The target is 4'-phosphopantetheinyl transferase from Dehalobacter.

Target sequence: MINIFGCNLACISENEINAYTQLISEKRKISLGRMKYIEDVKRSLLGELLIRKIVRKNYFRGNAEISFGVNDYGKPYVKDLEAFHFSIAHSGEWVVCATSDQKVGVDLEQIRPVDLEIARQHFTEQENRFLTSLSQDRKVEYFFKLWTLKESYLKAKGTGLAGNLKEADFSSMAGSSFSYPNEGLFFYICPFDPGYAVAACGCEKEFSPEVHEVNIRYSDF

Starting minibinder sequence: MSSLREVLRERFDLPPEEFIDKALELAEENGDEEIKNIIIYAKRRIEINPGRLNDEFEEVKEILRR

Modelled complex:
């Protein structure tokens, strides 16, 4: 089963940030020190803490025994834990992750006005034709569904910015769950707060039906 | 291609916004479509979600290290 977890930025108050920062990798501590905005600090911090909580609970590792690497495209992984795959996304007030025993991707985007030139540049011709046929408010909603699906695909493949959003065509998608037969990949448009779009991609048909909200507590570590 | 990557690696100390803008400028000047497309896509991801600026910068750096 592909599991989808989320935590709200409100899980951590501003005065708790310093204590939680001592629980994460030195590399991320340095990165947090360069950030200008507290919301960016919280999103980055919660992303790593969420993975650490899951690994501690499910793989019985002490927090100090959890070490991260990155692949050639910047996708993080937990060292010496090959059966644990994860993908992290954050937007607005939320951080989400998807977990699997095989490759997995997730994307989360706060729905907001967007320049549809992005769609002309990055979506397939068929996707753009369908998008153009919609009313304006339906265009924005559909844009973010497509965007999150395509990003979840690239994240599952682990190619990041070197990938191409046109590699997958979702113009024929029907319902919230579907497959991409030639690659053995499955997709899910996950119900969530109506101000957000969430999509996941993995190698299994079964997805958790909703985002499981997690509270982060210092005692979890 | 490797020479542009080497030039860009020397600039990793720039602030993320400055680096991304400089990388696009140099990719256009050198006619490097692969790097240009990588940087354009990174800029679009930041436009969609400004909170990804630092994440996108790190991802660009990993690609350029190859």
């Amino acid at each position: 089963m592909i599991n989808i977890f989320g935590c709200n930025l409100a899980c951590i108050s501003e005065n708790e940030i310093n204590a939680y920062t001592q629980l994460i990798s030195e590399k991320r501590k340095i990165s947090l020190g360069r950030m200008k905005y507290i919301e960016d600090v919280k999103r980055s911090l919660l992303g790593e803490l969420l993975i650490r909580k899951i690994v501690r609970k499910n793989y019985f590792r002490g927090n100090a025994e959890i070490s991260f690497g990155v692949n050639d495209y910047g996708k993080p992984y937990v060292k010496d834990l090959e059966a644990f795959h994860f993908s992290i996304a954050h937007s607005g007030e939320w951080v989400v992750c998807a977990t699997s025993d095989q490759k997995v991707g997730v994307d989360l985007e706060q729905i907001r006005p967007v320049d549809l030139e992005i769609a002309r540049q990055h979506f397939t011709e068929q996707e753009n034709r369908f998008l153009t046929s919609l009313s304006q408010d339906r265009k924005v909603e559909y844009f973010f569904k497509l965007w999150t699906l395509k990003e979840s695909y690239l994240k599952a493949k682990g190619t990041g910015l070197a990938g191409n959003l046109k590699e997958a065509d979702f113009s024929s998608m029907a319902g919230s769950s579907f497959s991409y037969p030639n690659e053995g990949l499955f997709f899910y448009i996950c119900p969530f707060d109506p101000g957000y779009a969430v999509a996941a991609c993995g190698c299994e048909k079964e997805f958790s039906p909703e985002v499981h909200e997690v509270n982060i507590r210092y005692s979890d570590f | 291609m490797s020479s542009l990557r080497e030039v860009l690696r020397e600039r990793f100390d720039l602030p993320p916004e400055e680096f991304i803008d400089k990388a696009l400028e140099l990719a256009e000047e050198n006619g490097d479509e692969e790097i240009k497309n990588i940087i354009i896509y990174a800029k679009r991801r930041i436009e969609i979600n400004p909170g990804r600026l630092n994440d996108e910068f790190e991802e660009v750096k990993e690609i350029l290290r190859r």

Every structure and change in binding described here is a computational prediction, not an experimental observation.

What happens if the binder takes the mutations isoleucine 48 to tryptophan, phenylalanine 57 to glutamate and glutamate 58 to tyrosine? Ile48, in helix 3, nestles among the target's Glu109, Ile118, Phe143, Phe144 and Trp147; the other two, in helix 4, make little or no contact.

Prediction: The calculation strongly disfavors this candidate and finds no reliable pose. Tryptophan may be too bulky for the pocket, though any of the three mutations could contribute.

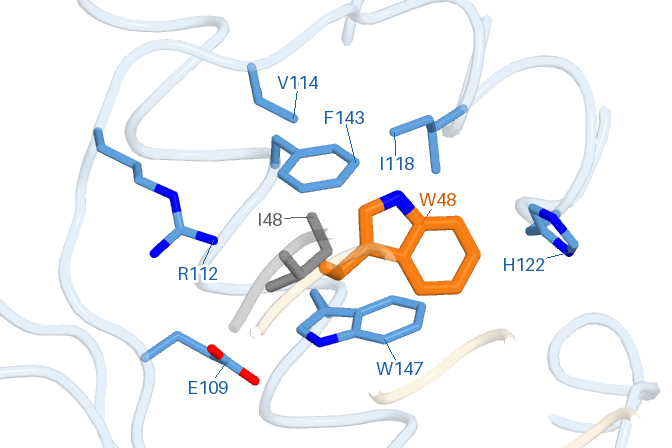
Isoleucine 48 to tryptophan, with the old side chain gray, the new one orange and target residues, including Ile118, Phe143 and Trp147, blue. These views use one predicted model apiece and draw its polar contacts as dashes; the text follows the consensus of the predictions, so the two can differ.

How do tyrosine 41 to serine, arginine 45 to lysine and proline 50 to tyrosine fare? In helix 3, Tyr41 and Arg45 both lie against target Trp147 and Leu161 and engage Glu151, by a hydrogen bond and a salt bridge respectively. Binder Pro50 grazes target Arg112.

Prediction: This is a much poorer predicted binder, with no dependable placement. Changing both partners of target Glu151 at once plausibly undermines the center of the interface.

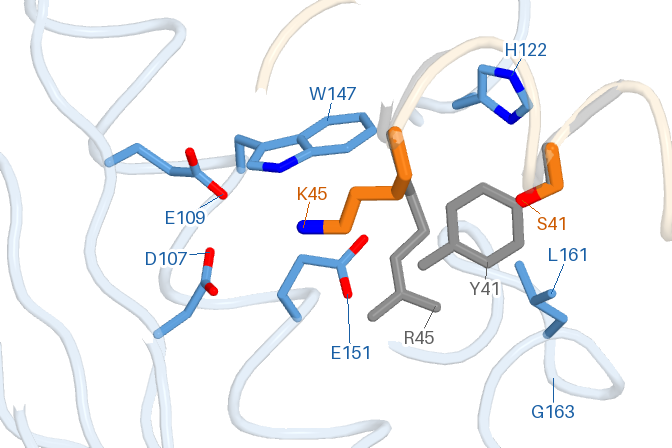
Tyrosine 41 to serine and arginine 45 to lysine, laid onto the baseline pose near target Trp147, Glu151 and Leu161.

What about tyrosine 41 to histidine alone? Besides bonding to target Glu151, the tyrosine touches the target's His122, Trp147, Leu154, Leu161 and Leu165.

Prediction: A far weaker binder is expected. His41 hardly reaches target Glu151, and the binder shifts, its Arg44 turning to target Glu151 and Trp147. In this setting, the smaller ring seems unable to hold the original arrangement.

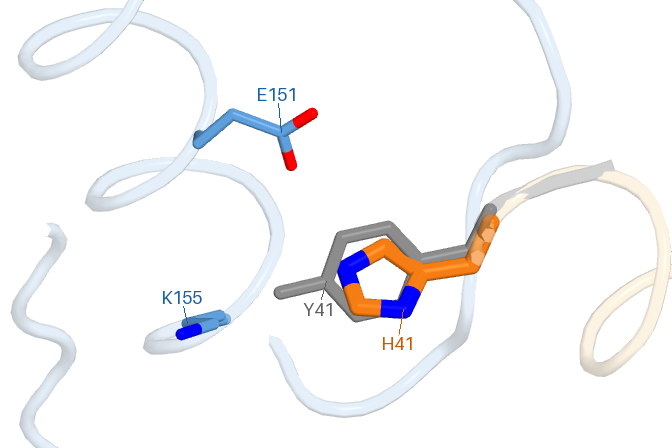
Tyrosine 41 to histidine near target Glu151 and Lys155, with the old binder laid onto the new pose.

What follows from proline 16 to arginine, isoleucine 38 to valine and isoleucine 40 to valine? Pro16, in helix 2, has no lasting contact. In helix 3, Ile38 rests on target Leu161 and Ile40 brushes target His122.

Prediction: The candidate is disfavored by the calculation and docks differently. Val38 loses target Leu161, while Val40 just reaches target Ala162. Trimming these hydrophobic side chains may loosen the seating of helix 3.

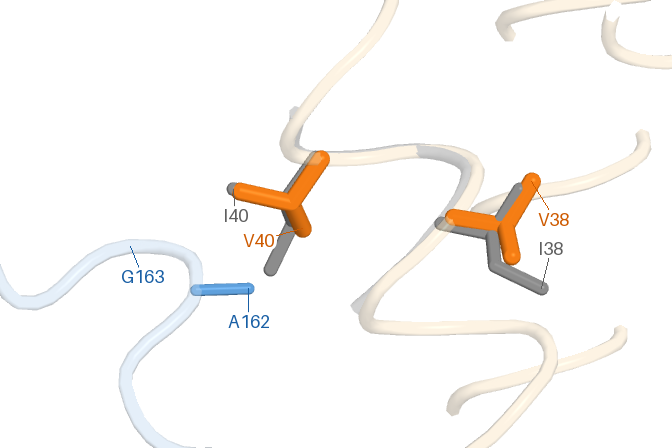
Isoleucines 38 and 40 to valine near target Ala162 and Gly163, with the old binder overlaid on the new pose.

How does the binder respond to arginine 45 to tryptophan, glutamate 59 to asparagine and valine 60 to glutamate? Arg45 pairs with target Glu151. In helix 4, Glu59 hydrogen-bonds to the backbone of target Leu161, a residue that Val60 lightly touches.

Prediction: It is expected to be much weaker, and no convincing pose emerges. Tryptophan cannot replace the salt bridge, and a charge at binder position 60 may also be costly.

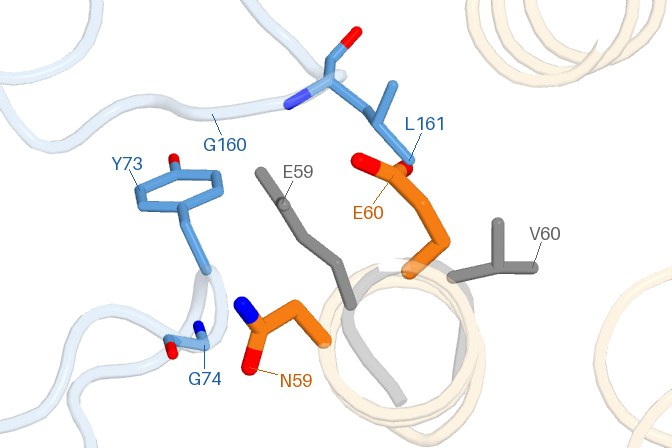
Glutamate 59 to asparagine and valine 60 to glutamate, placed on the baseline pose near target Tyr73, Gly160 and Leu161.

What comes of alanine 42 to glutamate, arginine 45 to glycine and proline 50 to alanine? Ala42 and Arg45 both press on target Leu161 from helix 3, and Pro50 skims target Arg112.

Prediction: The calculation heavily disfavors the combination and cannot place it reliably. Glycine removes the salt bridge and tends to destabilize helices, while glutamate brings charge to a hydrophobic contact; either could be responsible.

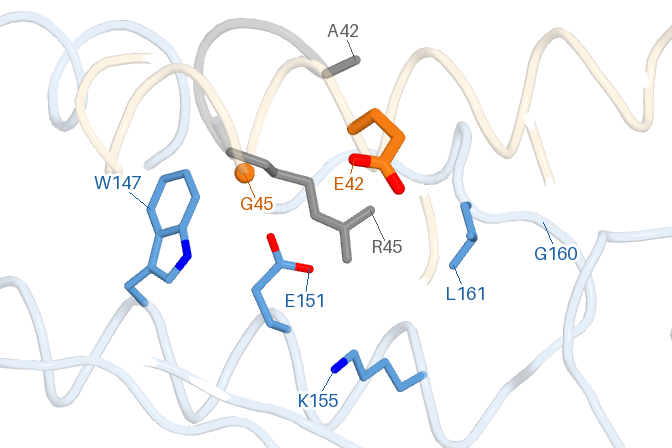
Arginine 45 to glycine and alanine 42 to glutamate, with target Trp147, Glu151 and Leu161.

Where do glutamate 47 to aspartate, phenylalanine 57 to tyrosine and glutamate 58 to aspartate lead? Glu47, in helix 3, touches target Ile118 and bonds through its backbone to target Arg112. Binder Phe57 has no regular partner, and Glu58 scarcely meets target Arg34.

Prediction: They give a poorer predicted binder. Asp47 keeps only a trace of contact, and Asp58 sits by target Met35 and Asp40. The pose shifts, and binder Tyr41 loses its bond to target Glu151. Shorter reach and repulsion between aspartates are possible causes.

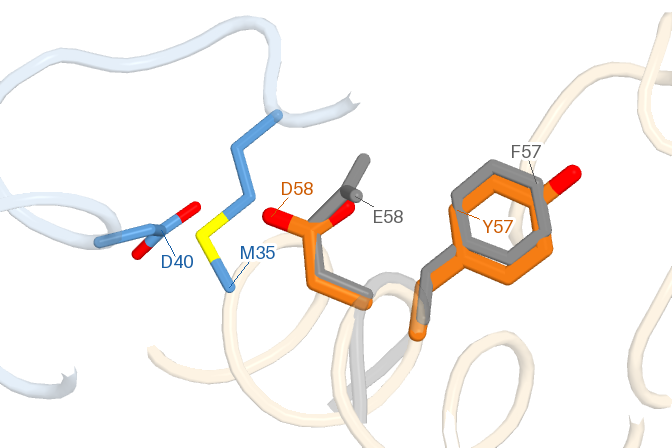
Glutamate 58 to aspartate and phenylalanine 57 to tyrosine near target Met35 and Asp40, with the old binder on the new pose.

What if tyrosine 41 to histidine comes with isoleucine 48 to valine and asparagine 54 to histidine? Tyr41 bonds to target Glu151, Ile48 fills the target's aromatic pocket, and Asn54, in helix 4, touches target Met35.

Prediction: This candidate is favored by the calculation and becomes the baseline, with all three mutations carried forward. His41 hydrogen-bonds to target Glu151 and the backbones of Leu161 and Gly163. Binder Val48 stays in the pocket and gains a backbone bond to target Arg112, while His54 lies against target Arg34 and Met35. Since His41 alone is strongly disfavored, one or both companions probably help it settle where it can form these bonds.

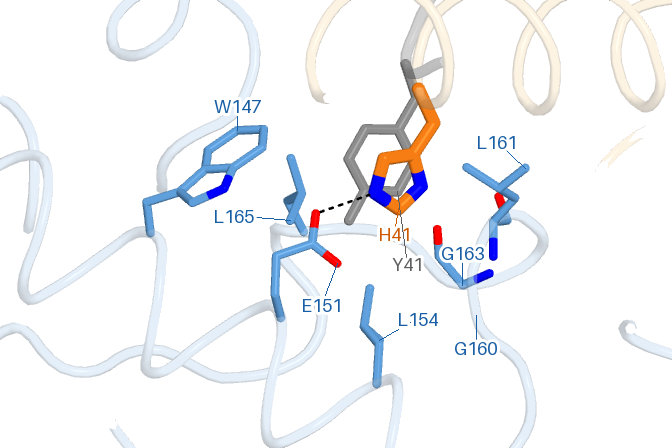
Tyrosine 41 to histidine, with target Glu151, Leu161, Gly163 and Leu165.

How does this baseline take glycine 51 to alanine, glutamate 58 to aspartate and arginine 66 to proline? In helix 4, Gly51 grazes target Asp40, Arg43 and His90, and Glu58 grazes target Lys27 and Ser31. The binder's terminal Arg66 forms a salt bridge with target Asp72.

Prediction: Much weaker binding is expected. Ala51 and Pro66 hold no contacts, the pose slips, and His41 loses its bonds to the target backbone. Binder Asp58 again approaches target Asp40, suggesting repulsion, although its effect is not isolated.

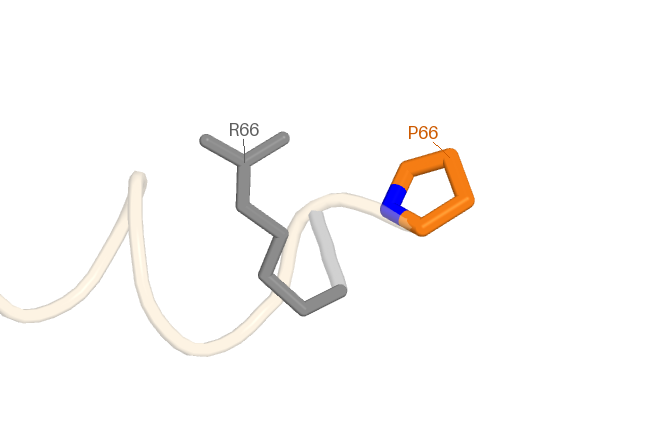
Arginine 66 to proline, with the old binder on the new pose and no target residue near enough to draw.

What is the effect of valine 48 to leucine, valine 60 to phenylalanine and lysine 61 to arginine? Val48 occupies the aromatic pocket; in helix 4, Val60 brushes target Leu161 and Lys61 lies near the similarly charged target Arg34.

Prediction: Predicted binding is about the same, and the baseline stays. Leu48 reaches target Val114 and Ile118 as well as the aromatic rings, while Phe60 and Arg61 contribute little contact. Several hydrogen bonds disappear, perhaps offsetting the added packing.

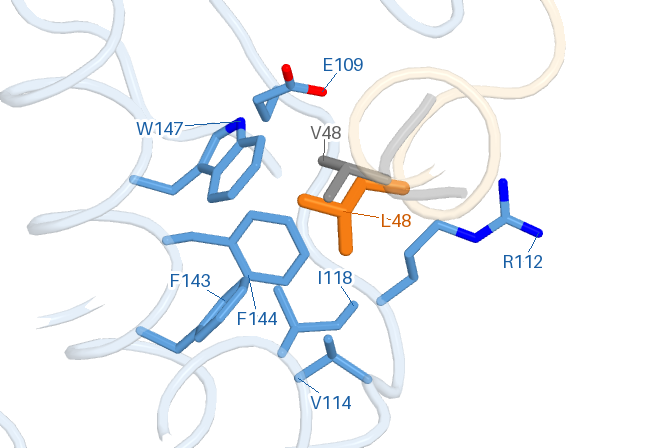
Valine 48 to leucine among target Val114, Ile118, Phe143, Phe144 and Trp147.

What about arginine 45 to lysine, valine 48 to alanine and aspartate 55 to asparagine? Arg45 pairs with target Glu151, Val48 meets target Phe143, Phe144 and Trp147, and the binder's Asp55, in helix 4, hydrogen-bonds to target His90.

Prediction: The result is a far poorer predicted binder. In a shifted pose, Lys45 lacks the salt bridge and sits near target Lys155, Ala48 loses target Phe144, and Asn55 loses the hydrogen bond. Keeping a positive charge at position 45 is apparently not enough to preserve this interface.

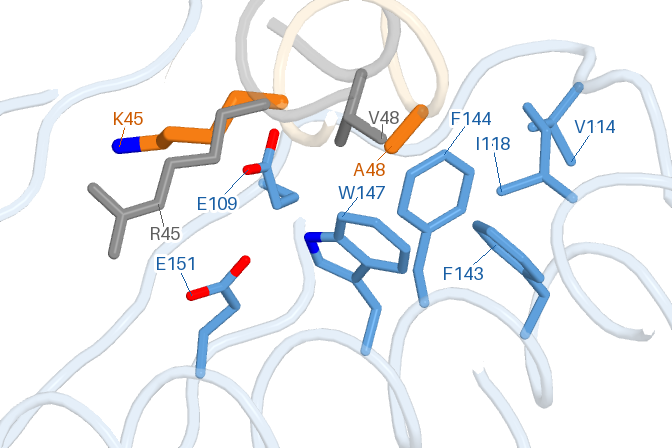
Valine 48 to alanine and arginine 45 to lysine, with target Phe143, Phe144, Trp147 and Glu151.

What does arginine 66 to glutamine do by itself? The arginine, at the binder's tail, touches target Asp72 and pairs with its charge.

Prediction: The calculation has no clear preference, so the baseline keeps arginine. Gln66 still touches target Asp72 without the salt bridge, suggesting that this peripheral charge pair adds little.

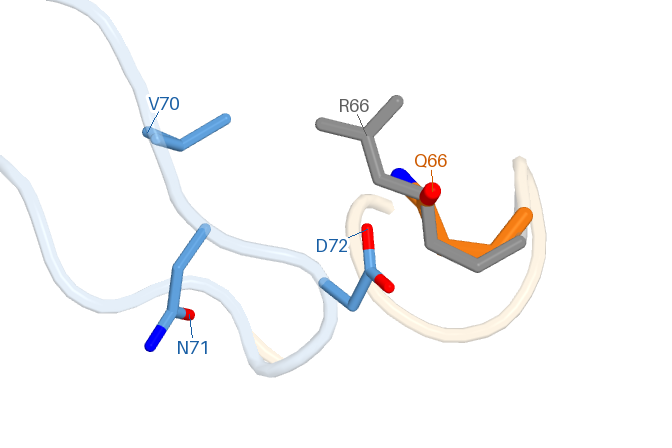
Arginine 66 to glutamine beside target Val70, Asn71 and Asp72.

How do phenylalanine 12 to methionine, arginine 45 to tyrosine and isoleucine 63 to lysine compare with the baseline? Phe12, in a loop, skims target Arg34; Arg45 holds target Glu151; and Ile63, in helix 4, rests on target Tyr73 and Leu161.

Prediction: They are strongly disfavored by the calculation. Tyr45 bonds to target Asp107, Lys63 makes only glancing contact, and the binder moves, breaking the bond from His41 to target Glu151. Losing both a salt bridge and hydrophobic packing probably outweighs the new bond.

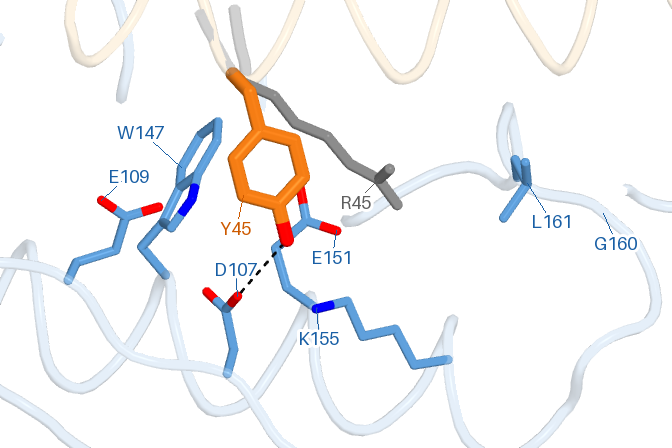
Arginine 45 to tyrosine, with target Asp107, Trp147 and Glu151.

What happens when helix 4 takes proline 50 to leucine, glutamate 56 to glutamine and glutamate 59 to histidine? Pro50 now lies against target Arg112, Glu56 grazes target Leu161, and Glu59 bonds to that leucine's backbone.

Prediction: The candidate is expected to be a much weaker binder. It adopts another pose, in which none of the new residues keeps contact. Proline may help shape the start of the helix, but the contacts do not single out a cause.

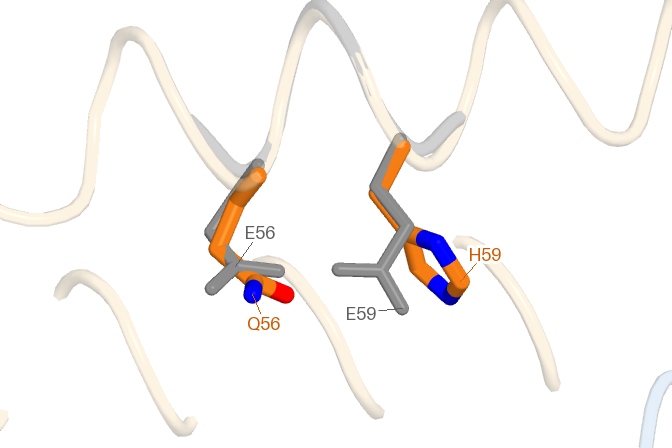
Glutamate 59 to histidine and glutamate 56 to glutamine, with the old binder on the new pose and no target residue within drawing range.

How does valine 48 to phenylalanine fare alone? The valine sits against target Glu109, Phe143, Phe144 and Trp147.

Prediction: This is a much poorer predicted binder, without a trustworthy pose. Together with the tryptophan candidate, it suggests that the pocket, despite its aromatic lining, has room for a branched aliphatic side chain but not a ring.

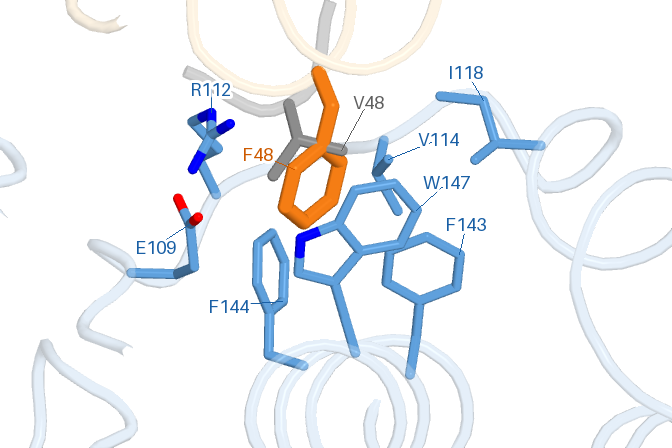
Valine 48 to phenylalanine among target Glu109, Phe143, Phe144 and Trp147.

And isoleucine 40 to methionine? This helix 3 residue has only a faint contact with target His122.

Prediction: The calculation disfavors it sharply. Met40 has no lasting contact, His41 loses its bonds to target Glu151 and Gly163, and binder Ala42 leaves target Leu161. The direct contact cannot explain so large an effect; isoleucine may support the position of helix 3.

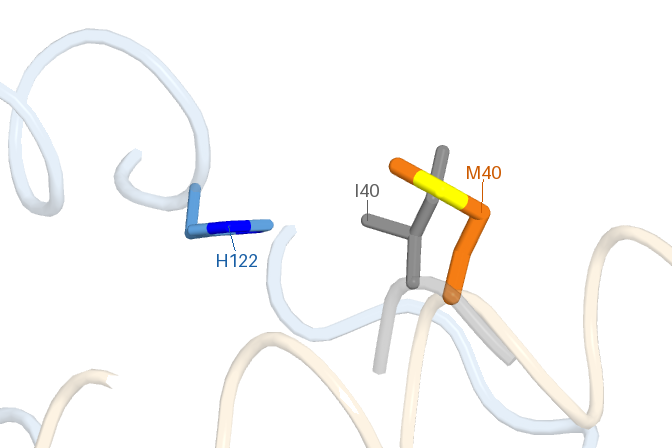
Isoleucine 40 to methionine near target His122.

What results from arginine 44 to alanine? From helix 3, the arginine lies against target Ile118 and His122 and hydrogen-bonds to target Gln121 and His122.

Prediction: A stronger binder is expected, and the mutation joins the baseline. Ala44 gives up the hydrogen bonds and tucks against target His122 and Trp147. Alanine suits a helix and may allow a closer fit without the cost of immobilizing a long, charged side chain.

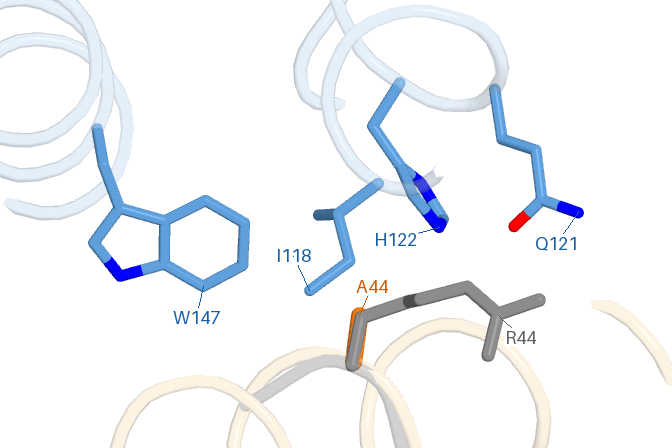
Arginine 44 to alanine, with target Ile118, Gln121, His122 and Trp147.

What about glutamate 59 to alanine? From helix 4, the glutamate touches target Leu161 and bonds to its backbone.

Prediction: Expected binding is essentially unchanged, and the baseline retains glutamate. Ala59 only brushes target Tyr73 and Leu161. The hydrogen bond appears dispensable, so its loss alone is unlikely to explain the earlier candidates mutated here.

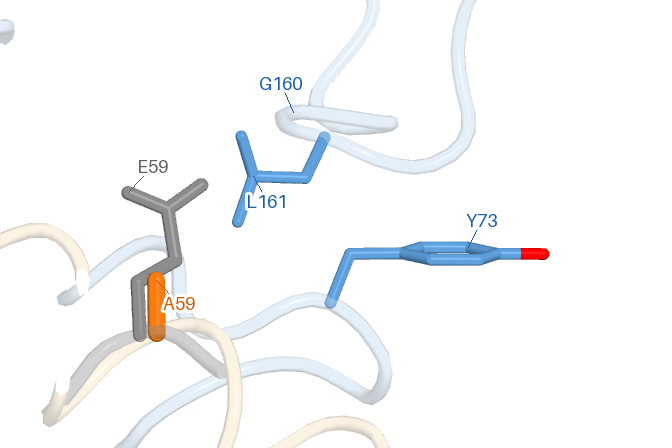
Glutamate 59 to alanine near target Tyr73, Gly160 and Leu161.

The best design, a far better predicted binder than the start, combines tyrosine 41 to histidine, arginine 44 to alanine, isoleucine 48 to valine and asparagine 54 to histidine.

Final sequence: MSSLREVLRERFDLPPEEFIDKALELAEENGDEEIKNIIIHAKARIEVNPGRLHDEFEEVKEILRR

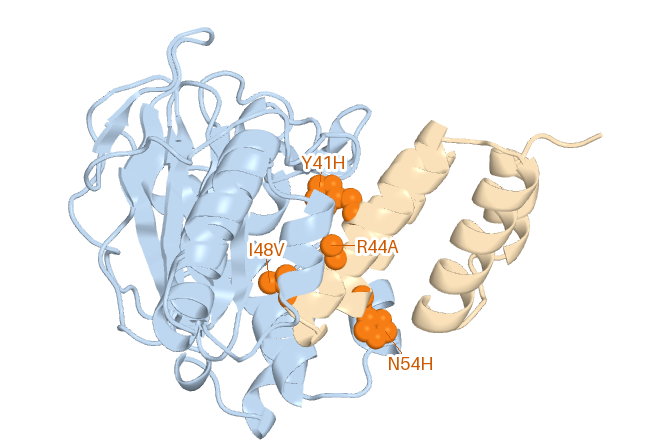
The whole final complex, with the target pale blue, the binder pale orange and side chains that differ from the start as orange spheres.

The predictions favor an interface carried by the binder's helix 3. His41 and Arg45 engage target Glu151, although histidine is favored only in the company of Val48 and His54. Position 48 suits a medium aliphatic side chain, such as valine, against target Phe143, Phe144 and Trp147, and position 44 favors small alanine over arginine. Binder Ile38, Ala42 and Ile63 give target Leu161 hydrophobic neighbors, and Ile40 is worth keeping despite its slight contact. In helix 4, the favored design places His54 against target Arg34 and Met35 and bonds its Asp55 to target His90.

The calculations argue against aromatic rings at binder position 48 and methionine at 40. Every candidate that replaces Arg45 or Pro50, or puts aspartate at 58, is also disfavored, though always alongside other mutations. There is more freedom at positions 59 and 66, where alanine and glutamine respectively surrender a polar interaction with little predicted effect.